# Editing a nanobody against a STAS/SEC14 domain-containing protein

The surface this nanobody covered lay mostly toward the C-terminal end of its target, a STAS/SEC14 domain-containing protein from Pseudomonadota. It took in a strand, parts of the nearby helices and several loops, with hydrophobic side chains set among charged ones.

Target sequence: MGHTVFLSDCGRFVGCRVHEDVTIERARRFTEDTVAFGKARRITLFLYDVRGARNIETVFHNYRFANEDMARLNVNRAGSVAVVTDPDDHSHDFVETAVRNAGYDVRMFGDYDSAVCWLLTRQRPALGAQQ

Starting nanobody: QVQLQESGGGLVQAGGSLRLSCAKSGRTGSIEAVGWFRQAPGKEREFVAAIRVGDDYTNYADSVKGRFTILRDKGMNTAYLQMNSLEPEDTAVYYCAALLERIRGEPDFLFWGQGTQVTVSS

Here is the predicted structure of the unmutated complex.
């Protein structure tokens, strides 16, 4: 299986563990599945665990993913995304920068618990509930 | 390098209370958040609570919500975990962790304390 989508134990974020090296086609698929899972549960916090998976896609395709595919896949711009990488894996650096520059709240972490800590401090309870 | 030191762990009977402290020292960048995690024997480490430094926004694992409170002493660089209505299932090593503000585009990490044992007996 190329990726696994899961609900976090605390129920407040959706996770996606990516099992294969990342191409644009694979990124479209796991993003679509993860966004759909979160939308069904009204969750706007996401964690993508890409440890053991390198981004093998071109800079051009990663740029287009950030600036075209994310909008087409209805990634929520008001949500937040944590990316968990191996500490010495720099292959995801460009796409993270491009996604952030496209206006999405994204941050990269070297371990799972660091990402969880950040995600759970990103969203105030009142933003979506108390308008 | 930031250094975190937990204190306040120990043995307590079910229904009791403990307050854990996390003192920060050493050279640091700005701290964005402080968290508490725990690890019971044979289980993976799990999130317990976190507090955002800027506005003290807090989050809790569902298993501790209503029983545990994370607090911060702005003047002392110290975070606390007040644990009430303790249950045997709360038995674990509790770790304090600090998240620094992102500086360079490198992957971020929590900075961890050494852990303090909490044991809740029947």
């Amino acid at each position: 299986m190329g990726h696994t989508v899961f609900l976090s134990d605390c129920g407040r974020f959706v996770g996606c563990r990516v099992h294969e090296d990342v191409t644009i086609e694979r990124a479209r698929r796991f993003t679509e599945d993860t966004v759909a899972f979160g939308k069904a549960r009204r969750i706007t916090l996401f964690l993508y665990d890409v440890r053991g998976a390198r981004n093998i896609e071109t800079v051009f395709h990663n740029y287009r993913f950030a600036n075209e595919d994310m909008a087409r896949l209805n990634v929520n711009r008001a949500g937040s995304v944590a990316v968990v990488t191996d500490p010495d894996d720099h292959s995801h650096d460009f796409v993270e920068t491009a996604v952030r520059n496209a206006g999405y709240d994204v941050r990269m972490f070297g371990d799972y618990d660091s990402a969880v800590c950040w995600l759970l401090t990103r969203q105030r309870p009142a933003l979506g509930a108390q308008q | 390098q930031v250094q975190l030191q937990e204190s306040g762990g120990g043995l307590v009977q079910a229904g009791g209370s403990l307050r854990l402290s996390c003192a920060k020292s050493g050279r640091t960048g700005s701290i964005e958040a402080v968290g508490w995690f725990r690890q019971a024997p044979g289980k993976e480490r799990e999130f317990v609570a976190a507090i955002r430094v800027g506005d003290d926004y807090t989050n809790y694992a569902d298993s501790v919500k209503g029983r545990f409170t994370i607090l911060r002493d702005k003047g002392m660089n110290t975070a606390y975990l007040q644990m009430n209505s303790l249950e045997p299932e709360d038995t674990a090593v509790y770790y304090c962790a600090a998240l620094l503000e992102r500086i360079r585009g490198e992957p971020d990490f929590l900075f961890w304390g050494q852990g303090t044992q909490v044991t809740v007996s029947s």

Every structure and every verdict on binding came from a computed prediction, not a measurement. A script chose the edits, and each mutant was built on and compared with the best design so far, called here the working design. Residues are numbered sequentially along each chain, not by an antibody scheme.

## L110→F

The binder's L110, in the CDR3 loop, rested against D113, S114 and C117 on a target helix, and its backbone hydrogen-bonded to S114. Relative to the working design, phenylalanine here was predicted to strongly disfavor complex formation.

The mutant had no reliable placement on the target and was dropped. Both side chains are hydrophobic, so the likely problem was shape: a broad, rigid ring may not fit where leucine lay against the helix.

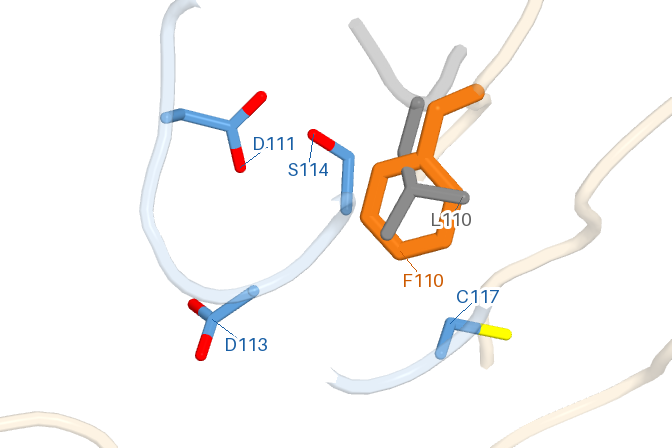
L110→F, with the old side chain in gray, the new one in orange, and target residues D111, D113, S114 and C117 in blue. In every panel, a dashed line is a polar contact in that particular model; the discussion ignores those that don't recur across predictions.

## P107→I

This edit put isoleucine in place of a CDR3 proline that touched M108 and F109 on the target's strand. The prediction was a large regression from the working design.

No trustworthy complex emerged, and proline stayed. Isoleucine branches right beside the backbone, which may have been awkward for this stretch of loop, though there were no new contacts to check that idea against.

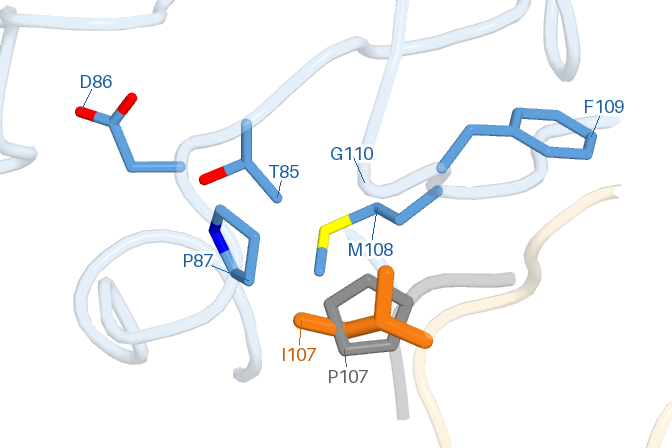
P107→I beside target residues P87, M108, F109 and G110.

## L99→I

In CDR3, L99 leaned on the ring of the target's W118. Changing it to isoleucine kept its size and moved a methyl group. The computed call was much worse.

The binding arrangement became uncertain, and the edit was discarded. Moving the branch toward the backbone may have spoiled the fit against the tryptophan or shifted the base of the loop. Residues of identical composition need not be interchangeable.

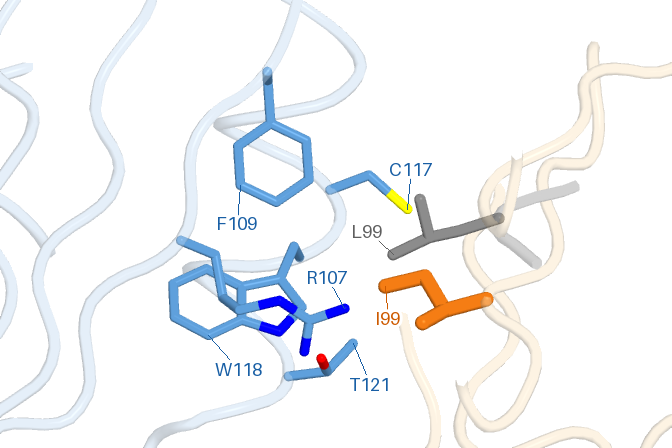
L99→I with target residues R107, F109, C117, W118 and T121.

## E32→W

Tryptophan replaced E32 in CDR1, a glutamate that formed a salt bridge with the target's R107 and a hydrogen bond to its W118. In the prediction, this seemed to weigh heavily against complex formation.

The mutant could not be placed with confidence, so glutamate remained. Tryptophan can neither supply a negative charge nor accept hydrogen bonds as a carboxylate does, and it probably gave up those interactions while adding bulk.

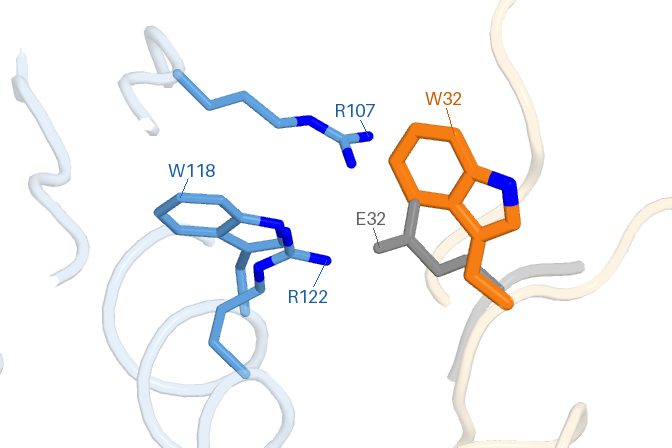
E32→W laid onto the earlier design's pose, near target residues R107, W118 and R122.

## F109→S

The binder's F109, in CDR3, laid its ring against the target's loop residues P87 and G110. The swap to serine went down as a large predicted step back from the working design.

There was no dependable model of the new interface, and the edit was left behind. Proline and glycine offer surfaces that a flat ring can cover well, and a small polar serine probably left them bare.

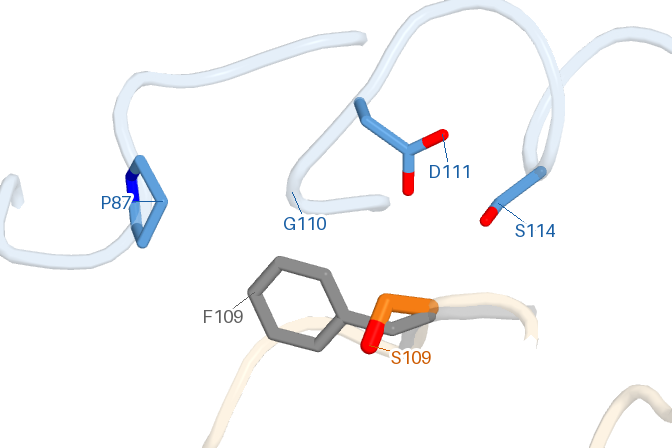
F109→S facing target residues P87, G110, D111 and S114.

## R52→Y

R52 in CDR2 touched the target's T121 and hydrogen-bonded to the backbone of T121 and R122, while sitting near the like charge of target R124. With tyrosine in its place, the predicted verdict was far worse.

The mutant found no convincing position and was set aside. Any relief from charge repulsion was apparently outweighed, perhaps because a stiff ring crowded the end of the helix and could not bring its hydroxyl to the same backbone atoms.

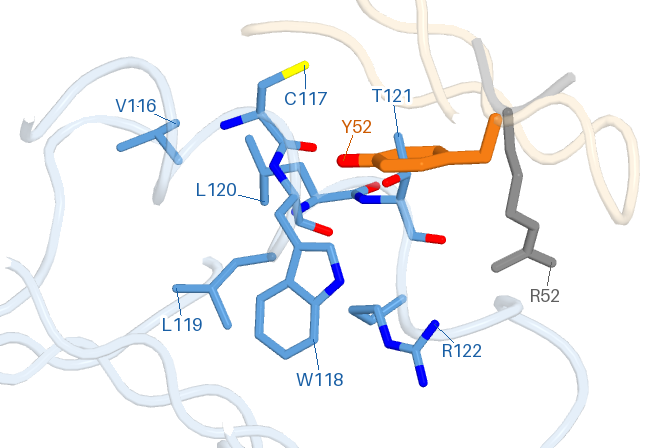
R52→Y laid onto the earlier design's pose, beside target residues V116 through R122.

## Y57→R

Arginine was substituted for Y57, a CDR2 residue that lay across the target's T121, Q123, R124 and P125 and hydrogen-bonded to the backbone of Q123. Compared with the working design, the mutant was expected to form the complex much less readily.

Its contacts could not be read reliably, and tyrosine was kept. The edit removed a broad packing surface and put positive charge near the target's R124, either of which could have hurt.

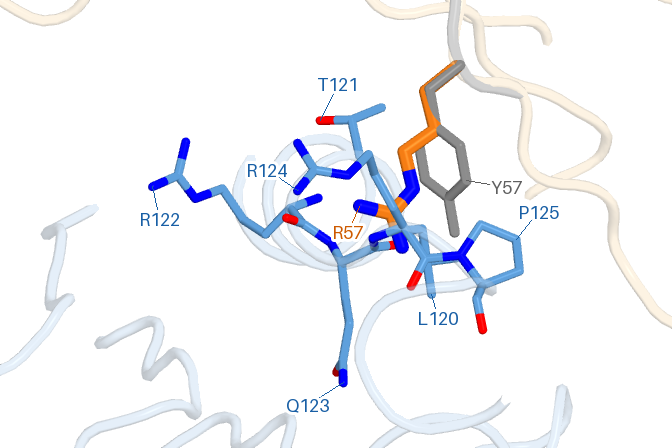
Y57→R laid onto the earlier design's pose, with target residues L120 through P125.

## R102→L

In CDR3, R102 made a salt bridge with the target's E96 and rested on its R107, although the positive charge of target R100 was close by. Leucine here registered as a severe regression in predicted binding.

No well-defined complex resulted, and the starting sequence remained the working design. A short hydrocarbon side chain was probably a poor match for this charged patch, where arginine had both the reach and the charge to pair with the glutamate.

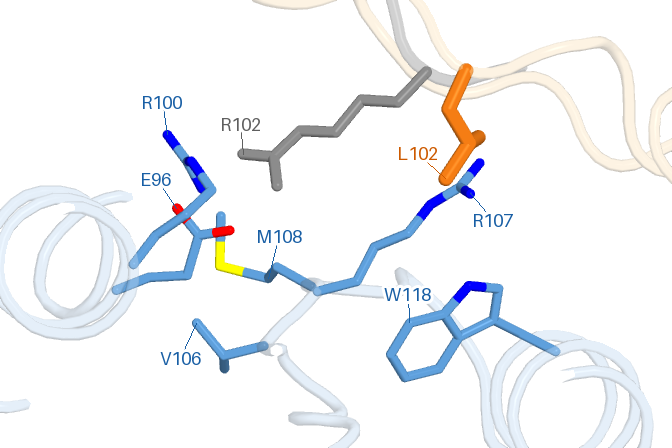
R102→L laid onto the earlier design's pose, near target residues E96, R100 and R107.

## L100→P

The binder's L100, also in CDR3, met the target through a hydrogen bond from its backbone to target R107. The edit made it a proline. The computed call was far better, and this mutant became the working design.

P100 kept the same hydrogen bond and added no contact, so the contacts did not explain the gain. One possibility is that proline, whose ring restricts backbone rotation, held CDR3 in a shape suited to the target.

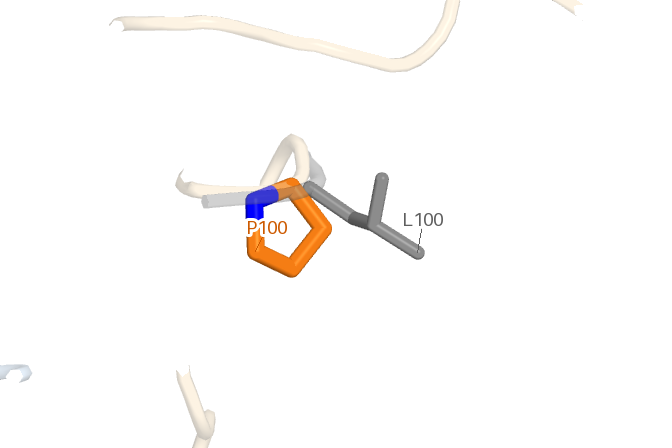
L100→P, with no target residue close enough to be drawn.

## F109→Y

This edit added a hydroxyl to the binder's F109, the ring lying on the target's P87 and G110. Relative to the working design, it seemed to leave predicted complex formation essentially unaffected.

Y109 still touched target G110, though no longer P87. Taken with the serine result, this suggested that the aromatic ring mattered and that a hydroxyl at its tip was tolerated. Phenylalanine was retained.

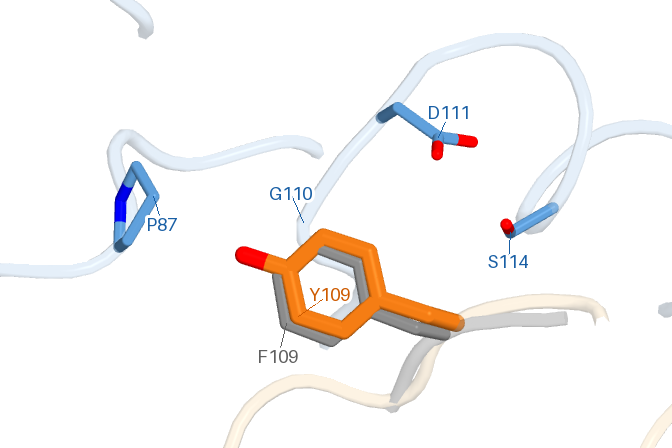
F109→Y alongside target residues P87, G110, D111 and S114.

## L110→R

Arginine took the place of the CDR3 leucine seated against the target's D113, S114 and C117. The modelled result was a steep decline from the working design.

The mutant lacked a credible binding position and was not kept. A nearby aspartate on the target did not make arginine welcome, perhaps because D113 was already paired with R45 of the binder's framework. Both substitutions at this position pointed to a preference for a compact aliphatic side chain.

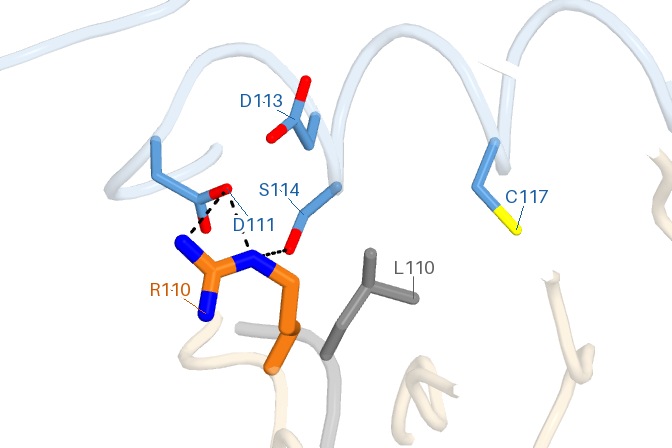
L110→R next to target residues D111, D113, S114 and C117.

## R52→N

In the working design, the binder's R52 touched target T121 and hydrogen-bonded to its backbone. The edit shortened it to a neutral asparagine. The predicted verdict was better, and N52 was carried forward alongside P100.

Asparagine kept the hydrogen bond but gave up the packing. Elsewhere, the binder's N59 gained contact with target R12, while its R102 settled against target R100 and lost the salt bridge to E96. A small polar group may have been all this site needed, supplying the bond without tyrosine's bulk or a positive charge beside an arginine-rich loop. The shifts elsewhere left that explanation uncertain.

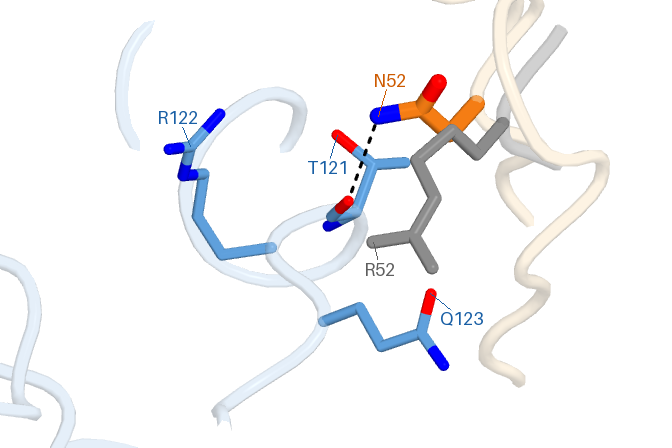
R52→N with target residues T121, R122 and Q123.

## D108→G

D108 in CDR3 formed a salt bridge with the target's R107, touched its F109, and made backbone-to-backbone hydrogen bonds with its M108 and G110. Glycine removed the side chain altogether. Relative to the working design, this was predicted to favor complex formation, and the edit was adopted.

G108 lost the side-chain contacts but preserved the backbone bonds. The binder's L99 now reached target R107 and its R102 regained the salt bridge with target E96, while its P107 lost touch with target M108. Glycine's flexibility may have let the loop settle more comfortably along the strand, which would make backbone pairing the main job of this position.

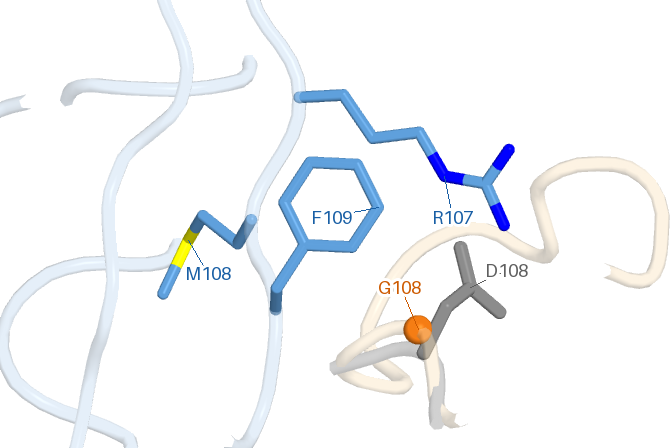
D108→G beside target residues R107, M108 and F109.

## P100→D

Aspartate replaced the binder's P100, whose backbone hydrogen-bonded to the target's R107. The prediction marked a large regression from the working design, so proline stayed.

D100 made the same bond, and again the contacts offered no explanation. Since leucine, proline and aspartate all made it, proline's advantage plausibly lay in shaping the loop. Aspartate may also have paid for bringing in a charge that found no partner on the target.

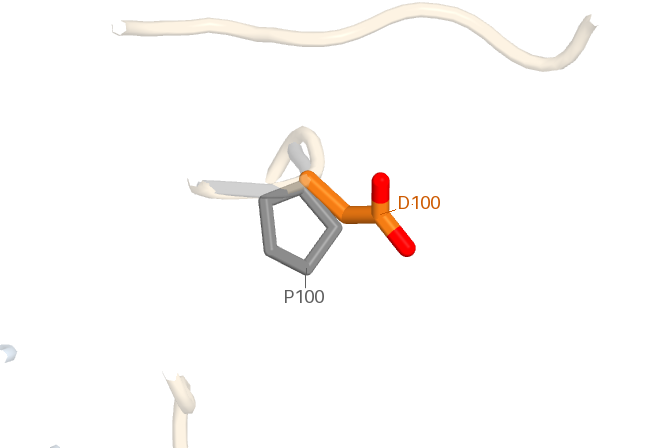
P100→D, with no target residue near enough to appear.

## P107→F

The binder's P107, by now touching only F109 on the target, was changed to phenylalanine. The computed call was about the same, and the edit was not carried forward.

The new ring reached the target's T85, P87, H90, M108 and F109, while the binder's N59 stopped packing against target R12. The wider contact may have been offset by the loss of proline's rigidity. It also suggested that bulk alone had not been isoleucine's problem, although that mutant was built on a different working design.

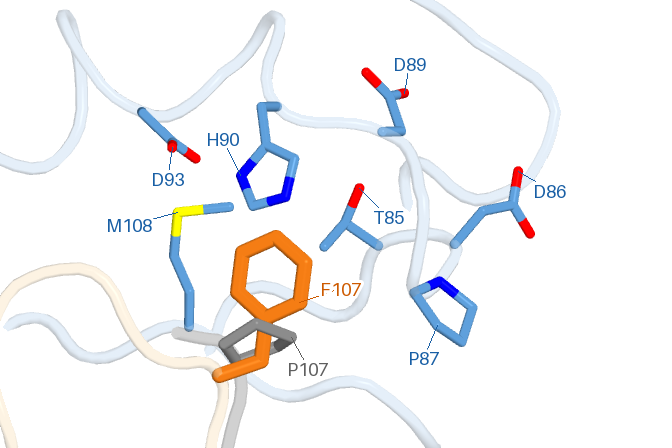
P107→F among target residues T85, P87, H90 and M108.

## The design with R52→N, L100→P and D108→G

The best design overall carried these three edits. Its predicted binding was far better than that of the starting nanobody, and its interface was modelled with confidence.

Final sequence: QVQLQESGGGLVQAGGSLRLSCAKSGRTGSIEAVGWFRQAPGKEREFVAAINVGDDYTNYADSVKGRFTILRDKGMNTAYLQMNSLEPEDTAVYYCAALPERIRGEPGFLFWGQGTQVTVSS

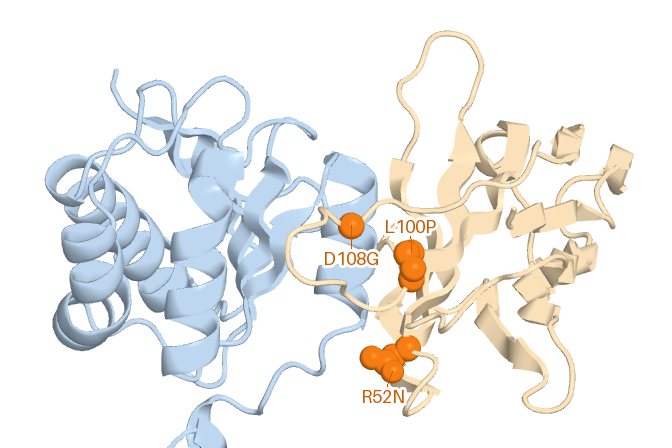
The whole final complex, with the target in pale blue, the binder in pale orange and the side chains that differ from the start as orange spheres.

## What this target wants from a binder

The predictions favored closely fitted hydrophobic side chains along the target's C-terminal helix, with leucine at binder positions 99 and 110. They also favored aromatic rings against the target's loops: tyrosine at binder position 57, and phenylalanine or tyrosine at 109. Among the charged contacts, they supported keeping binder E32 opposite target R107 and binder R102 near target E96. The binder's F37, R45, F47, N59 and D62 also met the target but were never edited, so their importance went untested.

The predicted gains came where the contact involved a backbone. Binder position 52 did best with a small, neutral hydrogen-bonding side chain, 100 with proline, and 108 with glycine.

The predictions argued against large rings at binder positions 32, 52 and 110, isoleucine at 99 and 107, and new charges at 57, 100 and 110. They also penalized trading the charge at 102 for leucine or the ring at 109 for serine. Extra contact was no guarantee of progress on this surface, where the fit of each side chain, and probably the shape of CDR3, counted for more.